An acidic, partly helical protein surface poses a chemical problem: its carboxylates, amides and histidines are already well served by water, so a binder must replace the hydrogen bonds it displaces while finding nonpolar surface to bury. Here that surface belongs to a mannosyl-glycoprotein endo-beta-N-acetylglucosaminidase from Peptacetobacter, and the binder is a 119-residue nanobody.

Target sequence: MFNKNNISGLSHTTKEELSFAVNKLKPNNALSNLTEYFLKAEKNYDINAVILLSIACLESNYGLSKLAKDKNNLFGIDARDSLQGKPNYGKDFETKEDCIDHAGHRLGMQYLKRDSKADWRYCGGKQDIYSVGKKWCTRTSWADSVLSVATRLEKAIEEYRGLEKVDYEKKYKELKSKLEELVKELEND

Starting nanobody, the first working design: QVQLVESGGGLVQAGGSLRLSCGASGTDFSIYIMGWYRQASGKQRELVASITGGGRTEYADSVKGRFTISRDNAKNTVYLQMNSLKPEDTAVYYCKAKRWKSGKEYDYWGQGTQVTVSS

Computed backbone of the complex, before any changes:
Amino acid sequence: MFNKNNISGLSHTTKEELSFAVNKLKPNNALSNLTEYFLKAEKNYDINAVILLSIACLESNYGLSKLAKDKNNLFGIDARDSLQGKPNYGKDFETKEDCIDHAGHRLGMQYLKRDSKADWRYCGGKQDIYSVGKKWCTRTSWADSVLSVATRLEKAIEEYRGLEKVDYEKKYKELKSKLEELVKELEND
Amino acid sequence: QVQLVESGGGLVQAGGSLRLSCGASGTDFSIYIMGWYRQASGKQRELVASITGGGRTEYADSVKGRFTISRDNAKNTVYLQMNSLKPEDTAVYYCKAKRWKSGKEYDYWGQGTQVTVSS
Repeated sequence: MFNKNNISGLSHTTKEELSFAVNKLKPNNALSNLTEYFLKAEKNYDINAVILLSIACLESNYGLSKLAKDKNNLFGIDARDSLQGKPNYGKDFETKEDCIDHAGHRLGMQYLKRDSKADWRYCGGKQDIYSVGKKWCTRTSWADSVLSVATRLEKAIEEYRGLEKVDYEKKYKELKSKLEELVKELEND
Repeated sequence: QVQLVESGGGLVQAGGSLRLSCGASGTDFSIYIMGWYRQASGKQRELVASITGGGRTEYADSVKGRFTISRDNAKNTVYLQMNSLKPEDTAVYYCKAKRWKSGKEYDYWGQGTQVTVSS
């Protein structure tokens, strides 16, 4: 579903899978109804939706942070330490969906896609989570924290897929039983 | 808000090639999903090719293997390379930019450029 060495890859997930996974990790969250926008950002900007969602979970406490509530800011965009307590601490977004699109573009098109011209502001074409972390955040543990969330989301998605398989098997058995009943009725006439 | 200007259309013989260009003005071009559409006389406008900000492409079945969409985000330009042209490719070709904002989809269209393929 994700690769720590290349976070521009496709997750191969659905909005329902992502929503179940976030609800599993944090039942009282503000992200589970937004999971389609993580997939829209993946499609447009080539940023892995599981990774992007994991960053949002980490940065916004699953959408419950003050910055998420006050400014729809799920990623700590422009939340500089020198601005703490000031009105311009963190970028203001009209909606949380707009924040997801902005962060997805920044990561996918700027951090990962800035070419080999050695752009010092971004990752210079490196696509691993640790190279992104060095430019995104001052905390050295950031990348490991993102991967911890991503791994937990992946496990929850695998659980969801297992539940769906059981449900399809039940539906198949029910349909087969109904068909067998119908055949018996036709044979008696 | 983006403004789109197509160029490179014209008259060409069947089997020939054309390269369409669409220049964009305004903000960061890479936020848009770009596309080429065409409209033949008396028909509905149809998708020919699309390309995401990240470079993922889709093609109509009728043009696969003959047409190539590409983009240069630094130049705010999207291209359609059209090879092995057929008379049925005759249409007005339109450039489109699409994005989502605040839960709404916004479409921006160019003026169109005529492509005529003679037999």

Residues are numbered sequentially along each chain, not by an antibody scheme. All structures and binding outcomes are computed, and none has been measured.

## Step 1: T52N

Problem: Does T52N affect how the nanobody binds?

Solution: It seems to: predicted binding weakens greatly. Thr52, in CDR2, rests against target Asn44, whereas the variant has no reliable modelled pose. Asparagine is also polar, but it lacks threonine's branched shape and methyl group, which this spot may need. Thr52 stays.

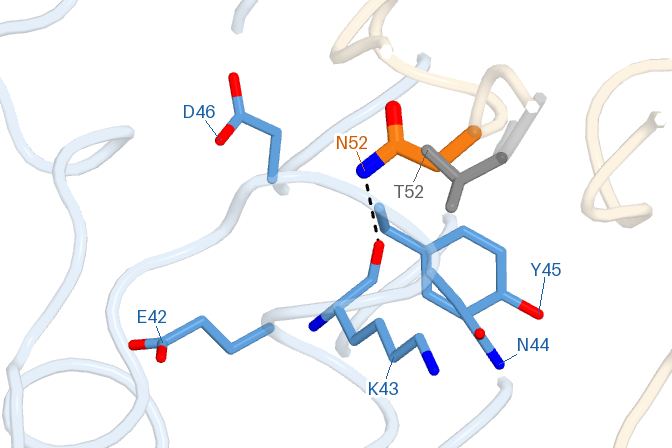
T52N beside target Lys43, Asn44 and Tyr45, with the old side chain gray, the new one orange and target residues blue. Throughout, dashed lines are the polar contacts of just the one model drawn; only those that persist from model to model count as bonds in the text.

## Step 2: D28T

Problem: How does D28T stack up against the working design?

Solution: It comes out ahead in predicted binding and is kept. In CDR1, Asp28 only grazes target His105, and Thr28 grazes His105 and Asp115. Elsewhere, binder Ser30 gains a hydrogen bond to target Asp115, and binder Thr52 gains one to the backbone of target Lys43, although binder Ile31 and Gly53 lose some backbone hydrogen bonds. Removing a negative charge may let the loop settle nearer the target's Asp115.

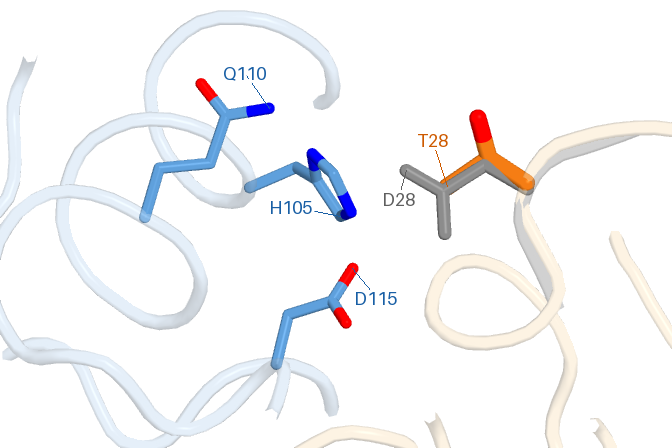
D28T with target His105, Gln110 and Asp115.

## Step 3: W100S

Problem: What does W100S do to binding?

Solution: It sharply weakens predicted binding, so Trp100 stays. This CDR3 tryptophan lies against target Lys40; with serine, the nanobody cannot be placed with confidence. Serine is probably too short to reach this part of the target.

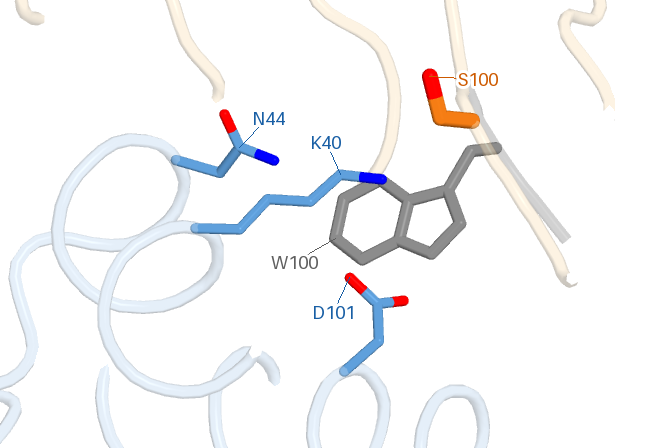
W100S with target Lys40, Asn44 and Asp101.

## Step 4: I31W+G53A+W100R

Problem: Would I31W+G53A+W100R bind better or worse than the working design?

Solution: Better, by prediction, and all three mutations carry forward. In CDR1, Ile31 touches target His105, while Trp31 lies against both His102 and His105 and makes a backbone hydrogen bond to target Asn44. In CDR2, Ala53 keeps glycine's main-chain bond with target Asn44, adds another hydrogen bond to it, and nestles against Asn44, Tyr45 and Met109.

In CDR3, Arg100 trades tryptophan's packing for a salt bridge with target Glu97, at the price of sitting near the target's positive Lys40. The binder also loses Ser30's contact with target Met109 and Lys101's salt bridge to target Asp98. The new contacts plausibly outweigh these costs, but no single mutation can take the credit.

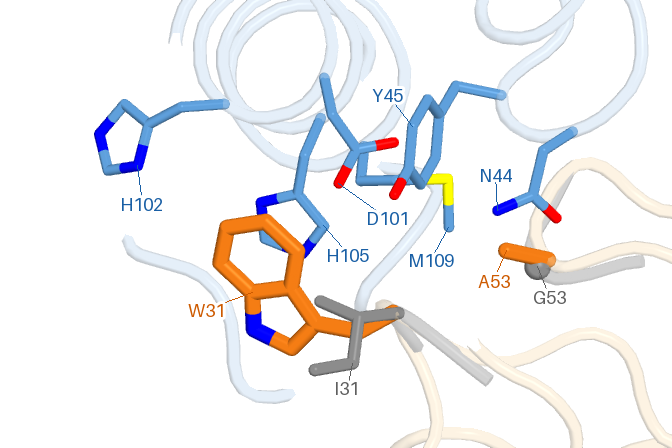
G53A and I31W with target Asn44, Tyr45, His102, His105 and Met109.

## Step 5: S30Y

Problem: Is binding increased, decreased or unchanged by S30Y?

Solution: Predicted binding is greatly decreased, and Ser30 stays. Its small CDR1 side chain hydrogen-bonds to target His105 and Asp115, while the tyrosine variant finds no dependable pose. Tyrosine also has a hydroxyl, but probably holds it too far out to serve the same partners.

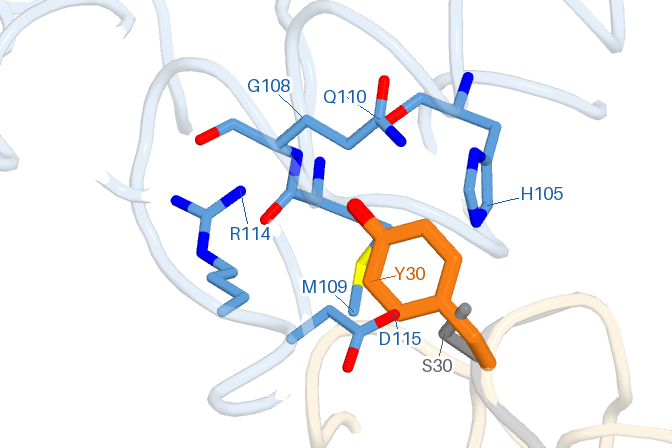
S30Y laid onto the earlier design's pose, with target His105, Met109 and Asp115.

## Step 6: S102K

Problem: Would S102K be preferred over the working design?

Solution: No, the working design is expected to bind far better. Ser102, in CDR3, hydrogen-bonds to target Glu94 and Asp98, and its backbone also bonds to Asp98. Lysine complements their charge, yet gives no convincing complex. Close hydrogen-bond geometry seems to matter more here than charge.

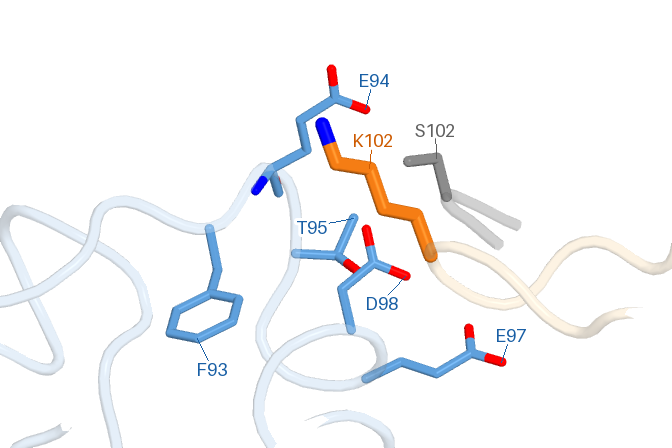
S102K laid onto the earlier design's pose, with target Glu94, Glu97 and Asp98.

## Step 7: I33T

Problem: Does I33T make a difference to binding?

Solution: Apparently so: computed binding falls steeply, and Ile33 stays. This CDR1 residue leans on target Asn44, and with threonine the pose becomes uncertain. A shorter, more polar side chain may cover that asparagine less well.

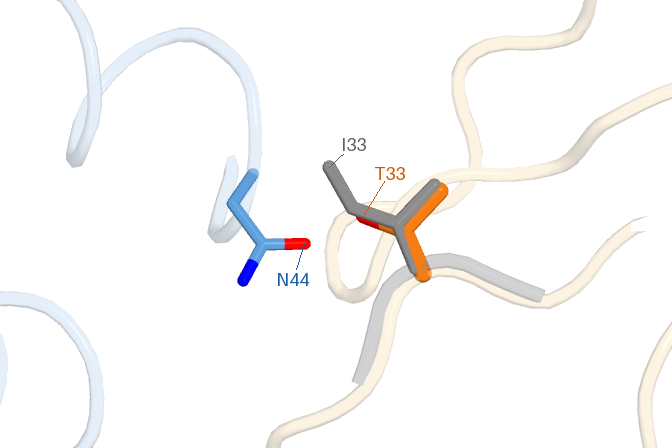
I33T laid onto the earlier design's pose, with target Asn44.

## Step 8: S30F

Problem: How does S30F compare with the working design?

Solution: It falls far behind in predicted binding and is dropped. No trustworthy pose emerges. Phenylalanine cannot make serine's side-chain hydrogen bonds to target His105 and Asp115, and its ring may also crowd them.

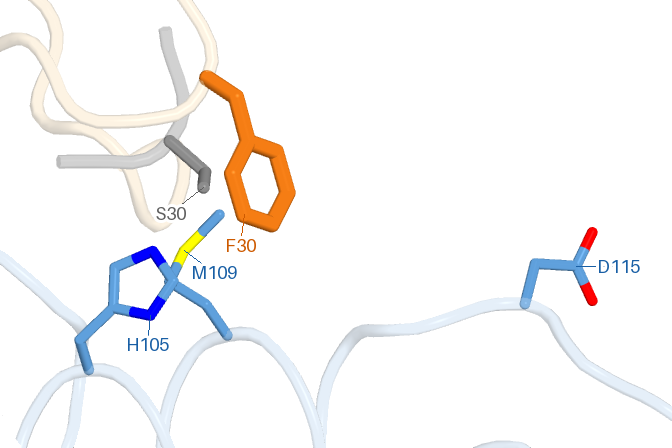
S30F with target His105, Met109 and Asp115.

## Step 9: T52S+A53W+R100K

Problem: What does T52S+A53W+R100K do to binding?

Solution: It weakens modelled binding severely, and none of the mutations is kept. The variant has no reliable pose, so the cause is uncertain. Serine removes a methyl group beside target Lys43 and Asn44, tryptophan may overfill alanine's space by target Tyr45 and Met109, and lysine may pair less well than arginine with target Glu97.

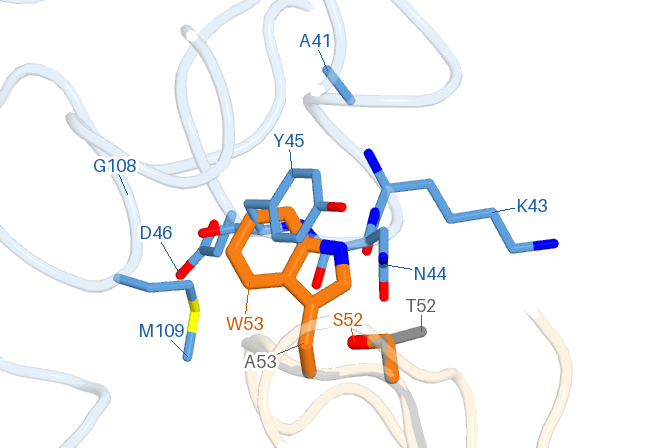
A53W and T52S laid onto the earlier design's pose, with target Lys43, Asn44, Tyr45 and Met109.

## Step 10: G54A

Problem: Would G54A bind better or worse than the working design?

Solution: It is predicted to bind better and becomes the working design. Gly54, in CDR2, shares a backbone-to-backbone hydrogen bond with target Asn44. Alanine preserves that bond and adds contact with target Tyr45 and Asp46. Its methyl group probably fills spare room and may also steady the loop.

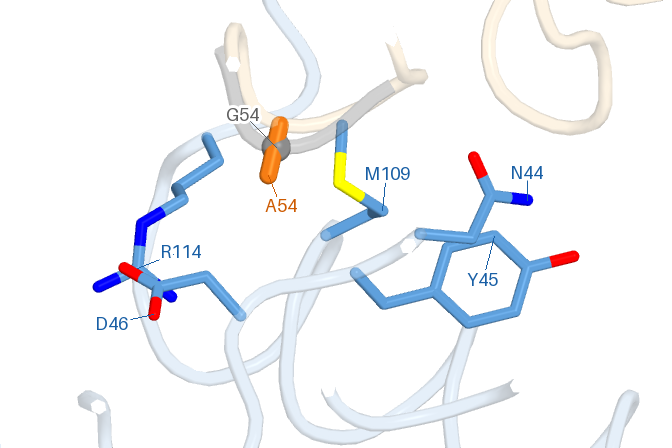
G54A with target Asn44, Tyr45 and Asp46.

## Step 11: T52S+A54G+S102R

Problem: Does T52S+A54G+S102R increase binding, decrease it or leave it unchanged?

Solution: It greatly decreases predicted binding and is set aside. The nanobody's placement becomes uncertain. The CDR2 mutations each remove a methyl group beside the target's Lys43 to Asp46 stretch, while arginine replaces the serine bonded to target Glu94 and Asp98. Any of these could contribute.

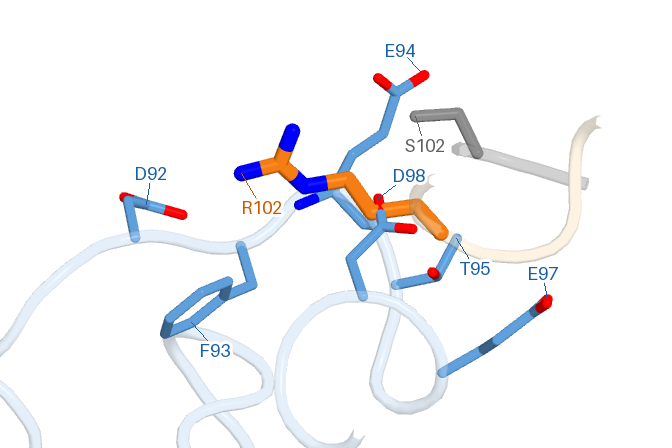
S102R laid onto the earlier design's pose, with target Glu94, Glu97 and Asp98.

## Step 12: S30Y

Problem: With Ala54 now in the binder, would S30Y be preferred?

Solution: No, the prediction strongly favors the working design. This time the variant has an interpretable pose: Tyr30 lies against target His105 and bonds to it through the backbone. However, serine's hydrogen bond to target Asp115 is gone, as is binder Thr52's to target Lys43. Ring contact apparently cannot repay those losses.

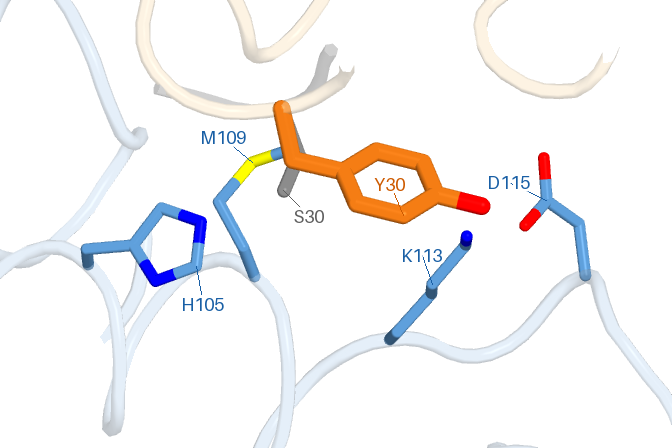
S30Y with target His105, Met109, Lys113 and Asp115.

## Step 13: T28V+S30A+I33F

Problem: Where does T28V+S30A+I33F stand against the working design?

Solution: Far behind in computed binding, so it is dropped. No credible pose is found. Binder Thr28 has no steady target contact to lose, but Ala30 lacks the hydroxyl for target His105 and Asp115, and Phe33 may be too bulky beside target Asn44. These effects cannot be separated.

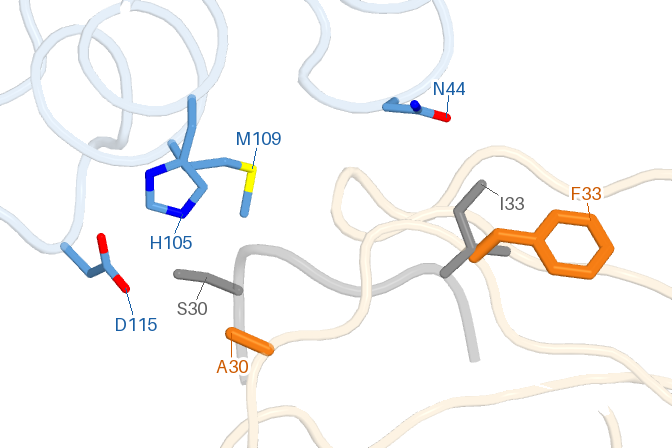
S30A and I33F with target Asn44, His105 and Asp115.

## Step 14: S30F+A53S+R100T

Problem: What happens to binding with S30F+A53S+R100T?

Solution: Predicted binding becomes much weaker, and the working design stands. The complex cannot be modelled confidently. S30F, already damaging alone, may be explanation enough. In addition, Ser53 brings a hydroxyl to the contact with target Tyr45 and Met109, and Thr100 cannot form a salt bridge with target Glu97.

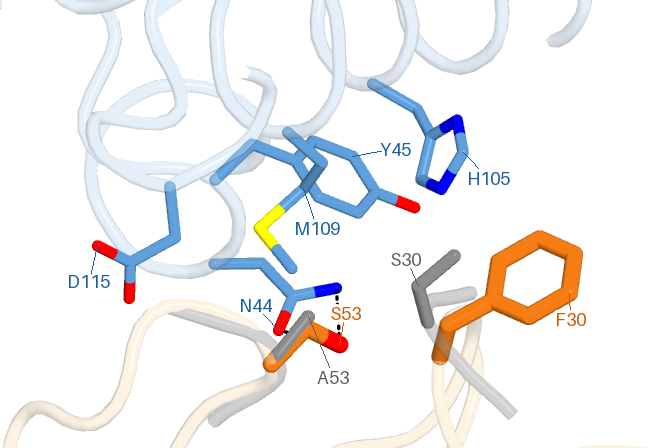
A53S and S30F with target Asn44, Tyr45, His105 and Asp115.

## Step 15: S30I+A53P+S102I

Problem: Would S30I+A53P+S102I bind better or worse than the working design?

Solution: Far worse, by prediction, and it is discarded. No dependable pose remains. The isoleucines remove hydroxyls that bond to the target in both CDR1 and CDR3. Proline lacks a backbone NH and restricts the loop, which could upset CDR2's pairing with target Asn44.

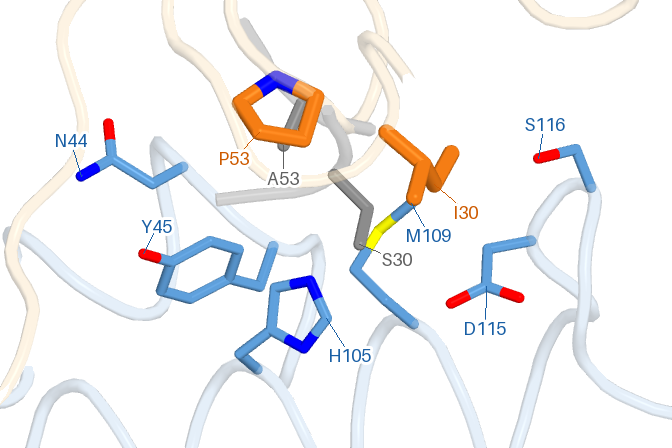
A53P and S30I with target Asn44, Tyr45, His105 and Asp115.

## Step 16: S30E+W31N+S102K

Problem: Is binding increased, decreased or unchanged by S30E+W31N+S102K?

Solution: Expected binding is sharply decreased, so nothing carries forward. The variant has no well-defined pose. S102K is unfavorable even alone; beyond that, Glu30 may repel target Asp115, and Asn31 offers target His102 and His105 much less surface than tryptophan does.

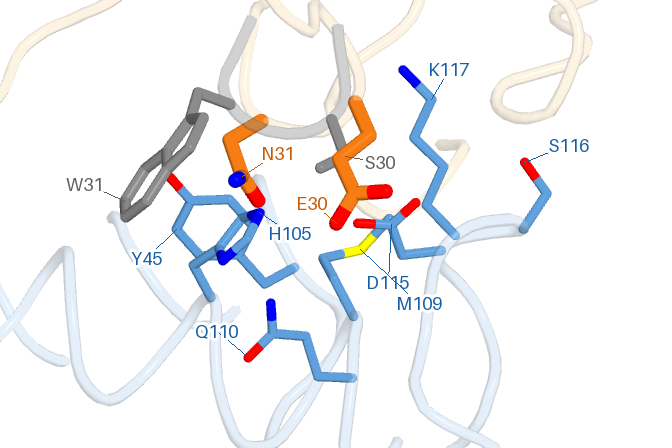
W31N and S30E laid onto the earlier design's pose, with target His105, Met109 and Asp115.

## Step 17: S30V

Problem: Would S30V be preferred for engaging the target?

Solution: No, the working design is predicted to bind much better. The pose shifts, and Val30 only brushes target Tyr45, His105 and Met109, without serine's hydrogen bonds to His105 and Asp115. Valine is fairly small, which suggests that the hydroxyl matters as well as size.

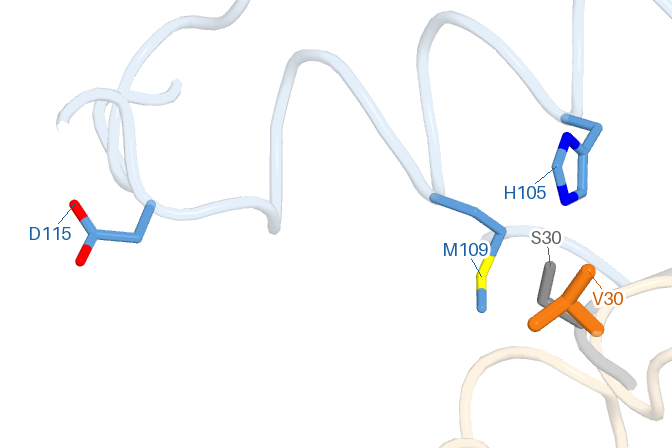
S30V with target His105, Met109 and Asp115.

## Step 18: Y32L+R56G+S102H

Problem: Does Y32L+R56G+S102H affect binding?

Solution: It seems to: predicted binding drops heavily, and the working design stands. No reliable pose shows why. In CDR1, Tyr32 only skims target Asn44; in CDR2, glycine removes the arginine side chain resting on target Leu10; and in CDR3, histidine may not reproduce serine's bonds to target Glu94 and Asp98.

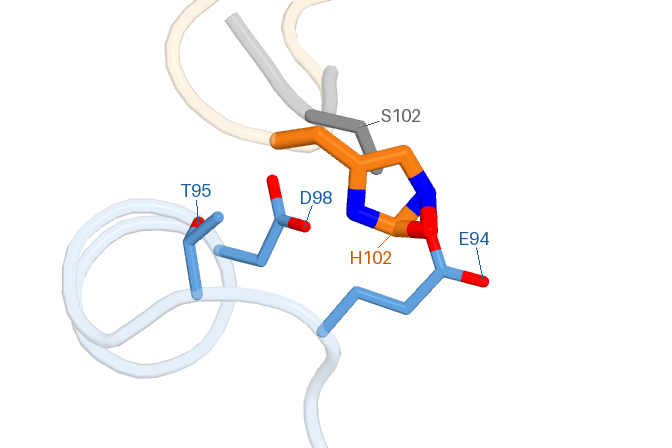
S102H with target Glu94, Thr95 and Asp98.

## What the predictions favor

The best design is the one from step 10, which carries D28T+I31W+G53A+G54A+W100R and is predicted to bind far better than the start, in a confidently modelled complex.

Final sequence: QVQLVESGGGLVQAGGSLRLSCGASGTTFSWYIMGWYRQASGKQRELVASITAAGRTEYADSVKGRFTISRDNAKNTVYLQMNSLKPEDTAVYYCKAKRRKSGKEYDYWGQGTQVTVSS

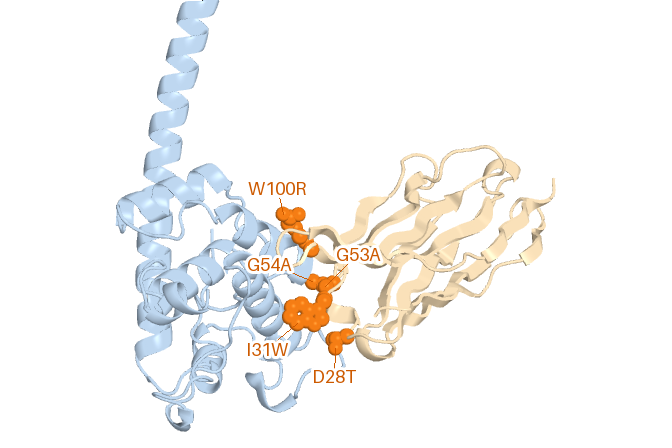
The whole final complex, with the target pale blue, the binder pale orange and side chains that differ from the start as orange spheres.

The predictions favor a binder that closely surrounds target Asn44. Binder Ile33 and Thr52 supply branched side chains against it, while Ala53 and Ala54 pair with its backbone and add compact packing nearby. Binder Arg56 rests on target Leu10, and binder Glu58 forms a salt bridge with target Lys43, though neither is tested alone.

For the acidic patches, the predictions favor small hydrogen-bonding side chains: binder Ser30 for target His105 and Asp115, and binder Ser102 for target Glu94 and Asp98. Neutral threonine is preferred to aspartate at binder position 28. Large residues appear to suit two other sites, with Trp31 against the target's histidines and Arg100 reaching target Glu97, although these arrive together with Ala53.

The changes to avoid in the binder are bulky or nonpolar replacements for Ser30, lysine at 102 despite its complementary charge, threonine at 33, asparagine at 52 and serine at 100. Added packing is favored where it leaves the key hydrogen bonds intact.